The target was single-stranded DNA-binding protein from Gammaproteobacteria.

Target sequence: MARGINKVILIGNVGVDPEVRYMPNGNAVTTLSIATSETWKDKQSGDKQERTEWHRVVCFNRLGEIAGEYVRKGSKLYVEGSLRTRKWQDQQGQERYTTEIVASDIQMLDGKGQANYPEEQSMSSQNTKTAKPSQGVAQDAFEELDDDIPF

Starting minibinder sequence: HLSAEEAEEIVERLIAEFEEYKKREGEISPEVLAEKKRLAQARANELARLFPDDPNVGWVIWQLEELMAQIQ

In silico complex, binder last:
């Protein structure tokens, strides 16, 4: 009986520029570090509390190339994927386990982080490269579901 | 014919094989090891071509290739 769900869904911010590598077979591997934060108020002290979790996300092939090309430090991403854990051995011979999120889909949620013009917005600084190819591909499934995201 | 799940299983069996080679480093001749690596890489390349959009196949192939690179 093989029943279970291995699904990860995250919305968070990228903490460093993506790391892009290419495998011997020529396929891309892009690694992302994504932060998710929650805040609450401590009921006893009244102080605002915050917890940030960091997630290692790995994107392969075309998704890896898209992530490497369009994602930057500070980008806000929607990520869908699954958890995979690898075993490795550190320099002292101890076995270590690293859990990563293997992405099946990403969607950029923040387009304005690339424009720093407070008074004037020119969407056409390079009209062909900002034609939203990744947004059109990645957004079709989620435009109806999230009213809190500025789309 | 071949499913992505079956492809993962093939690569996972190769990973287990190379993990044994790593544990017994020095017991296999360099020529035999190089041939085993060549065959495993060829299989990985074939599976990557058959499942270019499957992230789980990509993951296990990446693990196999990293492991092969660690073994003398």
């Amino acid at each position: 009986m093989a029943r279970g769900i291995n699904k990860v869904i995250l919305i968070g911010n990228v903490g460093v520029d993506p790391e892009v590598r290419y495998m011997p077979n020529g396929n891309a591997v892009t690694t992302l570090s994504i932060a998710t934060s929650e805040t609450w108020k401590d009921k006893q002290s009244g102080d605002k509390q915050e917890r940030t979790e960091w997630h290692r996300v790995v994107c392969f092939n075309r998704l890896g190339e898209i992530a490497g090309e369009y994602v930057r430090k500070g980008s806000k991403l929607y990520v869908e994927g699954s958890l995979r854990t690898r075993k490795w051995q550190d320099q002292q011979g101890q076995e270590r386990y690293t859990t990563e999120i293997v992405a099946s889909d990403i969607q950029m949620l923040d387009g304005k982080g690339q424009a720093n013009y407070p008074e004037e917005q020119s969407m056409s600084s390079q009209n062909t490269k900002t034609a939203k190819p990744s947004q059109g591909v990645a957004q079709d499934a989620f435009e109806e579901l999230d009213d809190d995201i500025p789309f | 014919h071949l499913s992505a799940e079956e492809a993962e299983e093939i690569v996972e069996r190769l990973i287990a094989e190379f993990e044994e080679y790593k544990k017994r480093e020095g017991e296999i001749s360099p020529e035999v090891l190089a041939e085993k690596k060549r065959l495993a890489q060829a299989r990985a390349n074939e599976l990557a071509r058959l499942f270019p959009d499957d992230p789980n196949v990509g993951w296990v192939i990446w693990q196999l290739e990293e492991l092969m690179a660690q073994i003398q």

All structures, and all verdicts on whether a mutation strengthened, weakened or maintained binding, were computed rather than measured.

## Mutant 1

Introducing p.Trp59Gln and p.Trp62Tyr into binder helix 3 lowered predicted affinity sharply. Trp59 had lain against target Phe60, Arg84, Arg86, Glu100 and Val102, and Trp62 against target Met23, Val29, Val58 and Phe60. The mutant could not be placed reliably, perhaps because smaller, more polar side chains covered this partly hydrophobic surface poorly. The starting design remained the incumbent.

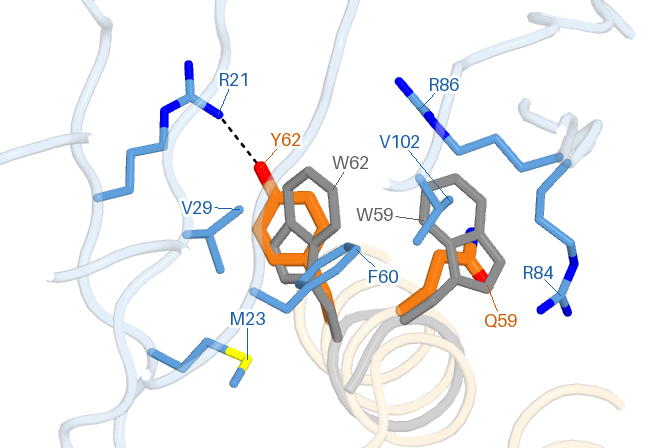
Binder mutations p.Trp59Gln and p.Trp62Tyr near target Met23, Phe60 and Arg84, with old side chains gray, new ones orange and target residues blue. Only one of the repeated predictions is pictured each time, with dashes for its possible hydrogen bonds; the text counts only contacts that most of the models share.

## Mutant 2

With p.Gly58Ala and p.Trp59Tyr in helix 3, predicted affinity was higher. Ala58 packed against target Phe60, which glycine had only grazed. Tyr59 kept the tryptophan's contacts, reached target Val58, and hydrogen-bonded to target Glu100 and the Arg86 backbone. Elsewhere, binder Glu19 paired with target Lys87, and binder Trp62 reached target Arg86. The helix-favoring alanine and the tyrosine hydroxyl may both have helped, and both were carried forward.

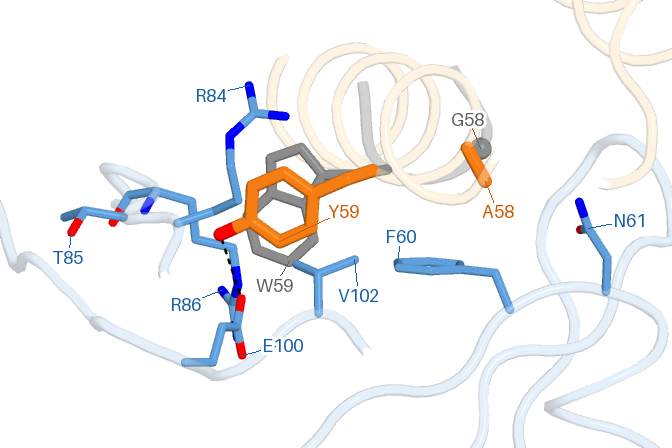
p.Gly58Ala and p.Trp59Tyr with target Phe60, Arg86 and Glu100.

## Mutant 3

The helix 3 pair p.Tyr59Trp and p.Glu65Leu gave much lower predicted affinity and was discarded. No dependable binding geometry emerged. The reversion removed the tyrosine hydroxyl, while leucine replaced a charged residue beside target Pro24. Because Trp59 had been tolerated in the starting design, the reversion alone seemed an incomplete explanation.

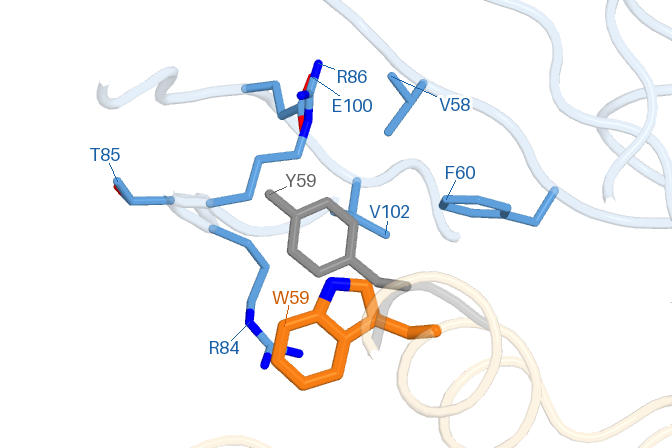
p.Tyr59Trp overlaid on the earlier design's pose, with target Phe60, Arg86 and Glu100.

## Mutant 4

Combining p.Ala44Val in helix 2 with p.Asn56Gln in helix 3 raised predicted affinity. Asn56 had hydrogen-bonded to target Arg84, and the longer glutamine also reached target Ser82, a plausible source of the gain. Position 44 made no stable target contact in either form, although nearby binder Ala48 now met target Asn25. The mutant became the incumbent.

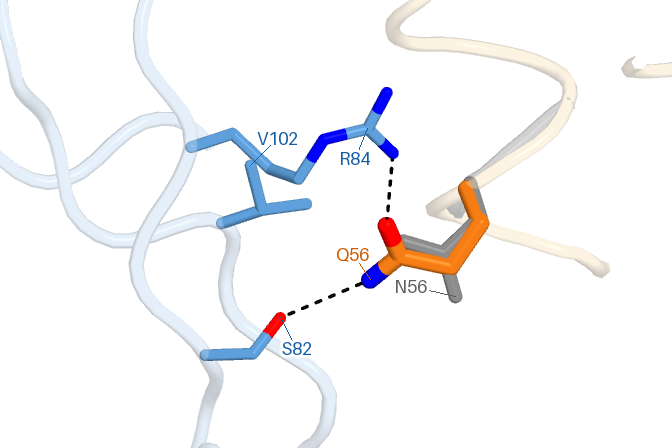
p.Asn56Gln with target Ser82 and Arg84, the old binder overlaid on the new pose.

## Mutant 5

For p.Phe51Thr, in the loop before helix 3, and p.Tyr59Lys, predicted affinity was far lower. Phe51 had only brushed target Asn61, whereas Tyr59 had been central to the interface. The mutant had no reliable placement and was dropped. Lysine lacked the ring and would have brought positive charge toward target Arg84 and Arg86, a likely penalty.

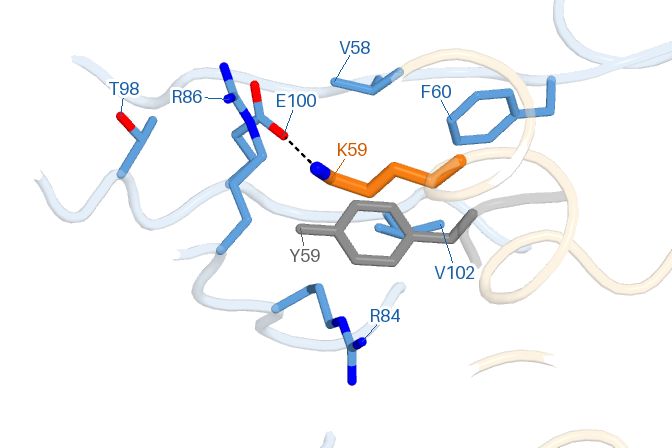
p.Tyr59Lys with target Phe60, Arg84, Arg86 and Glu100.

## Mutant 6

The helix 3 mutations p.Val60Ala, p.Glu65Gln and p.Gln70Glu lowered predicted affinity and were not kept. Ala60 lost valine's marginal contact with target Arg84, and position 70 still only skimmed target Trp88 and Gln89. Gln65 stayed against target Pro24 but lacked glutamate's hydrogen bond to target Asn25. Binder Asn45 and Ala48 also left Asn25, suggesting a looser hold on that loop, and binder Glu19 lost its salt bridge.

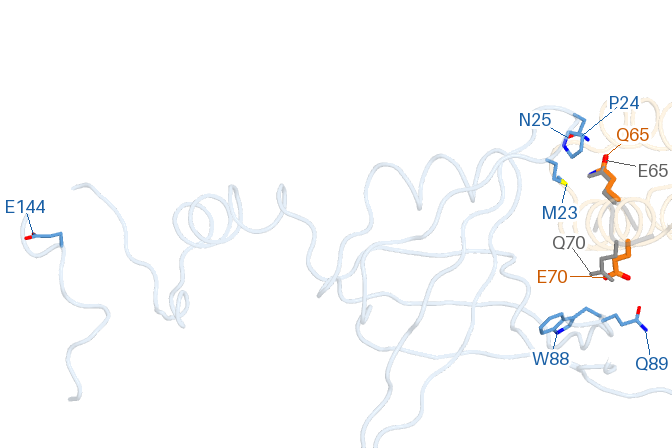
p.Glu65Gln and p.Gln70Glu with target Pro24, Asn25, Trp88 and Gln89.

## Mutant 7

Placing p.Pro55Phe and p.Ala58Tyr early in helix 3 made predicted affinity much lower. Phe55 packed against target Phe60, Asn61 and Leu63, where proline had made only light contacts. Tyr58 spread beyond target Phe60 to Met23 and Asn61 and hydrogen-bonded to Asn27. However, binder Asn45 and Ala48 lost target Asn25, and binder Tyr59 lost target Val58. The added bulk may have disturbed the fit, and the incumbent stood.

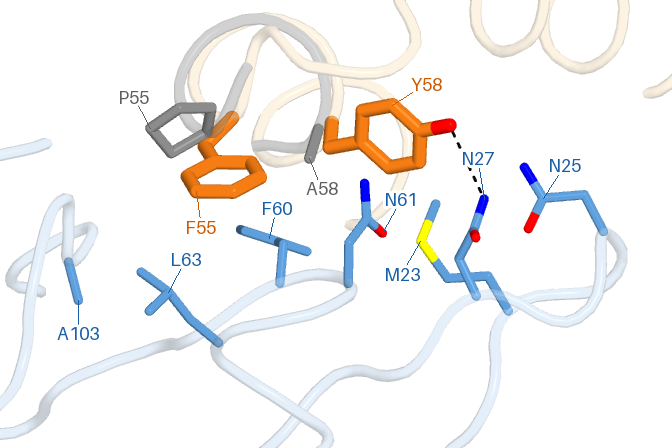
p.Pro55Phe and p.Ala58Tyr with target Asn27, Phe60, Asn61 and Leu63.

## Mutant 8

The loop mutation p.Asp53Met, together with p.Ala58Asp, caused a large fall in predicted affinity, and neither was retained. Position 53 exchanged a glancing contact with target Asn61 for one with target Arg62. Asp58 hydrogen-bonded to target Asn27 and Asn61, but holding a carboxylate against target Phe60 was probably costly. Binder Tyr59 and Glu65 also lost their hydrogen bonds to the target's Arg86 backbone and Asn25, respectively.

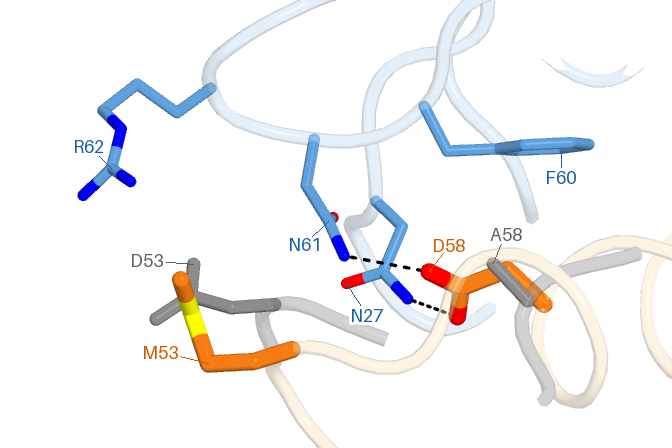
p.Asp53Met and p.Ala58Asp with target Asn27, Phe60, Asn61 and Arg62.

## Mutant 9

With p.Gln56Val and p.Val60Pro in helix 3, predicted affinity was lower. Valine could not reproduce glutamine's hydrogen bonds to target Ser82 and Arg84. Pro60 remained at the fringe of Arg84 but may have strained the helix. Binder Glu65 gained contacts with target Met23 and the Asn25 backbone, apparently without compensating. The incumbent was unchanged.

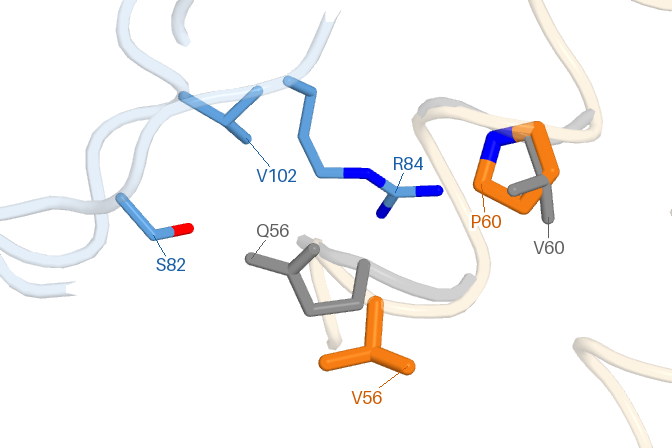
p.Gln56Val and p.Val60Pro with target Ser82 and Arg84.

## Mutant 10

Together, p.Leu2Pro near the N-terminus, p.Gln41Arg in helix 2 and p.Gln63Arg in helix 3 gave higher predicted affinity. Position 2 still had no stable target contact, and position 41 remained marginal beside target Pro24. Arg63 packed against target Arg86, as glutamine had, but brought like charge near target Arg84. The binder also lost the Glu19 salt bridge and the packing of Asn45 and Ala48 against target Asn25. These contacts did not explain the gain. All three mutations were carried forward.

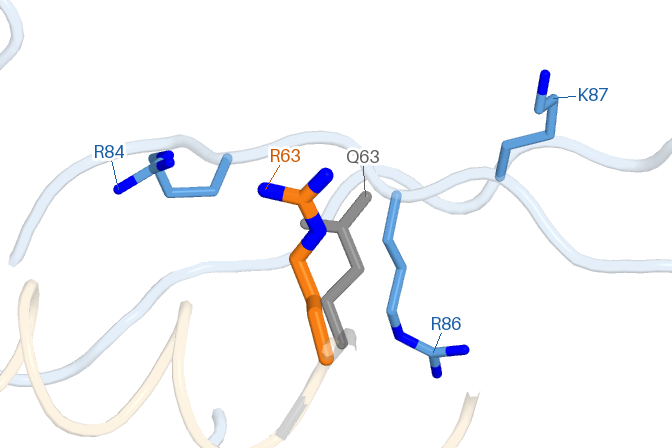
p.Gln63Arg with target Arg84, Arg86 and Lys87.

## Mutant 11

Late in helix 3, p.Glu65Arg and p.Glu66Tyr reduced predicted affinity greatly and were rejected. Glu65 had rested against target Pro24, while Glu66 had no persistent partner. The mutant's position on the target was uncertain. Exchanging two acidic residues for larger ones, one of them basic, may have been unfavorable near target Arg21.

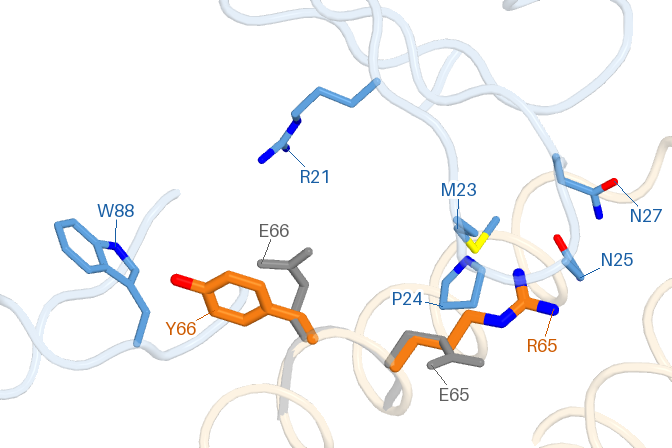
p.Glu65Arg and p.Glu66Tyr overlaid on the earlier design's pose, with target Arg21 and Pro24.

## Mutant 12

When p.Tyr59Ile was paired with p.Glu65Arg, predicted affinity was far below the incumbent's, and neither was kept. No trustworthy complex was obtained. Isoleucine offered neither a flat ring for target Phe60 and Val102 nor a hydroxyl for target Glu100. Arg65 had also been present in mutant 11, so the loss could not be assigned to position 59 alone.

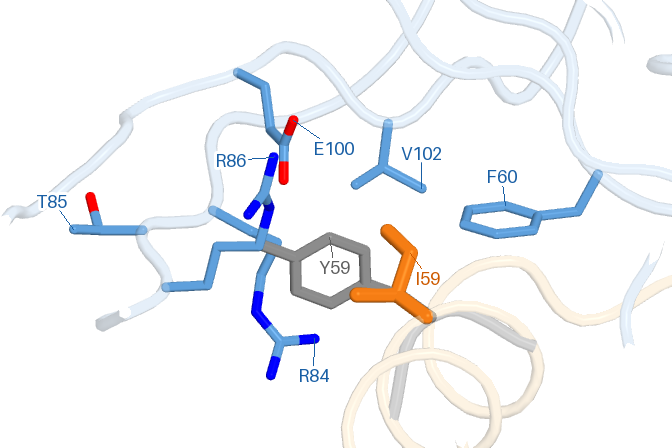
p.Tyr59Ile overlaid on the earlier design's pose, with target Phe60, Glu100 and Val102.

## Mutant 13

The combination of p.Glu8Arg in helix 1 and p.Tyr59Asp left predicted affinity much lower and was set aside. The binding mode was unresolved. Arg8 reversed the charge that had formed a salt bridge with target Arg84. Asp59 was probably too short to replace the ring's packing and could have repelled target Glu100.

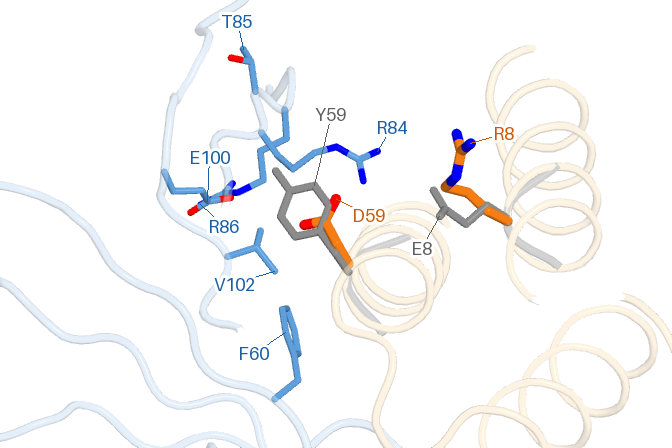
p.Glu8Arg and p.Tyr59Asp overlaid on the earlier design's pose, with target Arg84 and Glu100.

## Mutant 14

Mutations in each helix, p.Glu8Leu, p.Asn45Gln and p.Tyr59Leu, lowered predicted affinity steeply. In the incumbent, these positions supplied a salt bridge to target Arg84, a hydrogen bond to target Asn25, and ring packing with a hydrogen bond to target Glu100, respectively. Leucine could supply neither charge nor hydroxyl, which may explain why no convincing placement was found. None was retained.

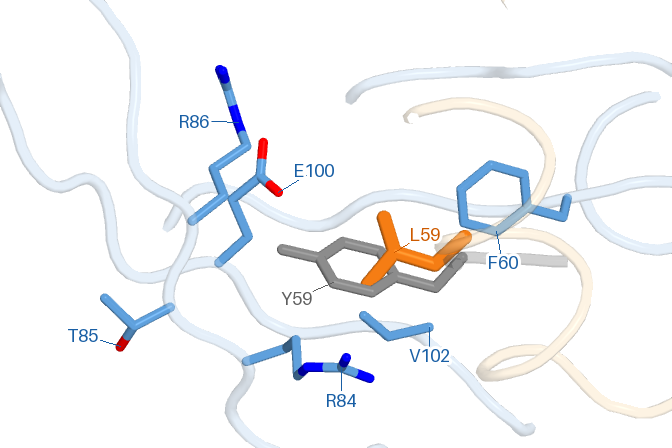
p.Tyr59Leu with target Phe60, Arg84 and Glu100.

## Mutant 15

For p.Tyr59Glu with p.Arg63Trp, both in helix 3, predicted affinity was much lower. Glu59 formed salt bridges with target Arg84 and Arg86 but lost the hydrogen bond to target Glu100. Trp63 kept target Arg86 and reached Trp88. Binder Trp62 lost Arg86, and binder Lys22 lost its hydrogen bond to target Gln89. Charge pairing apparently could not replace the tyrosine, and the incumbent stayed.

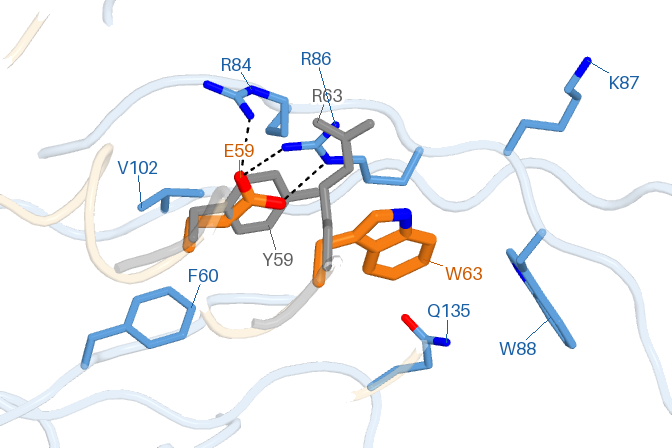
p.Tyr59Glu and p.Arg63Trp with target Arg84, Arg86 and Trp88.

## Mutant 16

The helix 3 set p.Gln56His, p.Ala58Lys and p.Glu65Met produced a large drop in predicted affinity and was discarded. His56 hydrogen-bonded to target Arg84 but no longer to Ser82. Lys58 extended past target Phe60 to Asn61, and Met65 stayed on target Pro24. The binder shifted, separating its Lys22, Pro52 and Pro55 from target Gln89, Asn61 and Ser104, respectively. Crowding at position 58 was one possible cause.

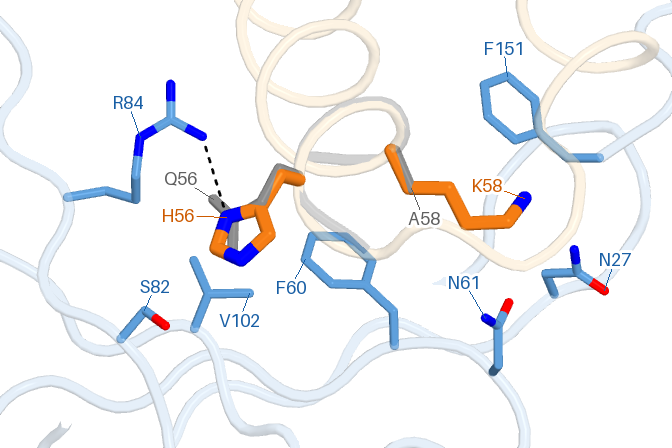
p.Gln56His and p.Ala58Lys with target Phe60, Asn61, Ser82 and Arg84, the old binder overlaid on the new pose.

## Mutant 17

With p.Leu50Glu at the end of helix 2 and p.Pro52Glu in the next loop, predicted affinity was essentially unchanged. Position 50 had no lasting target contact in either form. Position 52 kept its hydrogen bond to target Asn61, probably because that bond used the binder's backbone. Binder Lys22 lost target Gln89 at little apparent cost. The incumbent was kept.

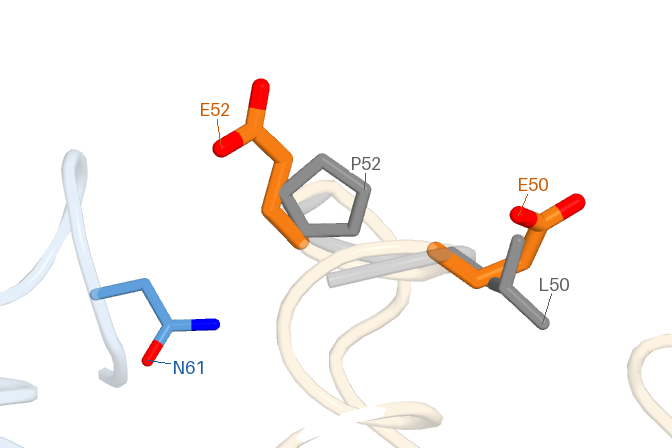
p.Leu50Glu and p.Pro52Glu with target Asn61.

## Mutant 18

Pairing p.Glu8Ala with p.Glu65Met resulted in lower predicted affinity, so neither was adopted. Ala8 gave up the salt bridge to target Arg84, while Met65 packed against target Asn25 as well as Pro24. Binder Tyr59 and Trp62 both lost target Arg86, and binder Lys22 lost target Gln89. Weaker engagement of the arginines may have outweighed the extra loop packing.

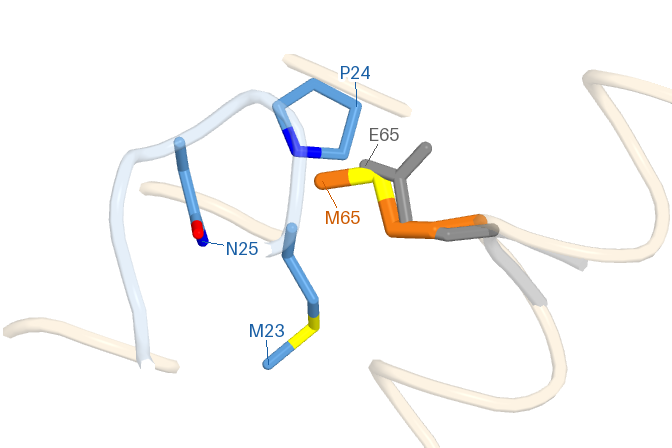
p.Glu65Met with target Met23, Pro24 and Asn25.

## Mutant 19

In helix 3, p.Tyr59Arg and p.Trp62Tyr lowered predicted affinity greatly. Arg59 still met target Phe60 and Val102, but lost Arg86 and Glu100 and placed like charge beside Arg84. Tyr62 retained target Met23, Val29 and Phe60 and hydrogen-bonded to Arg21, but lost Arg86. Reduced aromatic coverage and charge repulsion were plausible causes, and the mutant was rejected.

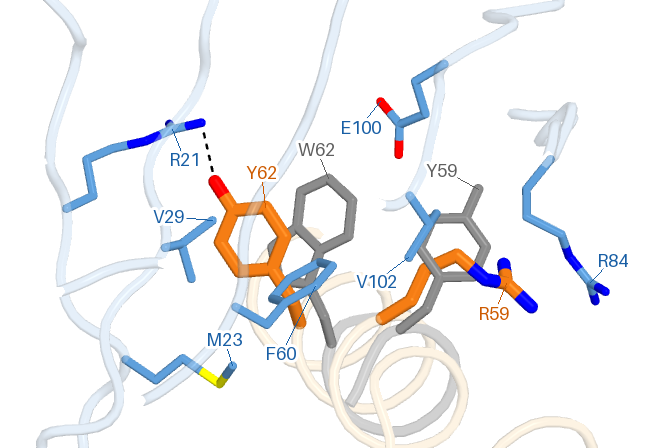
p.Tyr59Arg and p.Trp62Tyr with target Arg21, Met23, Phe60 and Arg84.

## Final design and target preferences

Mutant 10 was the best design overall, with a confidently modelled interface and much higher predicted affinity than the starting design. It carried p.Leu2Pro, p.Gln41Arg, p.Ala44Val, p.Asn56Gln, p.Gly58Ala, p.Trp59Tyr and p.Gln63Arg.

Final sequence: HPSAEEAEEIVERLIAEFEEYKKREGEISPEVLAEKKRLARARVNELARLFPDDPQVAYVIWRLEELMAQIQ

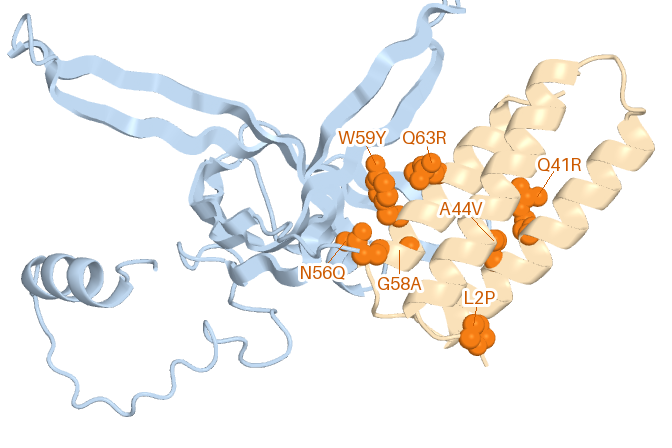
The final complex, with the target pale blue, the binder pale orange and side chains that differ from the start as orange spheres.

Because mutations were always combined, residue-level preferences remained inferences. The predictions favored an aromatic center on binder helix 3: Tyr59 packed against target Phe60, Val102 and the Arg84 and Arg86 side chains while hydrogen-bonding to Glu100, and Trp62 covered target Met23, Val29 and Phe60. Beside these, they favored a small alanine at binder position 58 and a glutamine at 56, long enough to reach target Ser82 and Arg84.

At the edges, the favored design paired binder Glu8 and Glu12 with target Arg84 and kept binder Glu65 against target Pro24. Binder Arg63 was accommodated on target Arg86, while positions 50 and 52 tolerated glutamate. The predictions disfavored mutants that had a nonaromatic residue at 59, added bulk or charge at 58, or replaced Glu8, Trp62 or Glu65, even when they gained new contacts.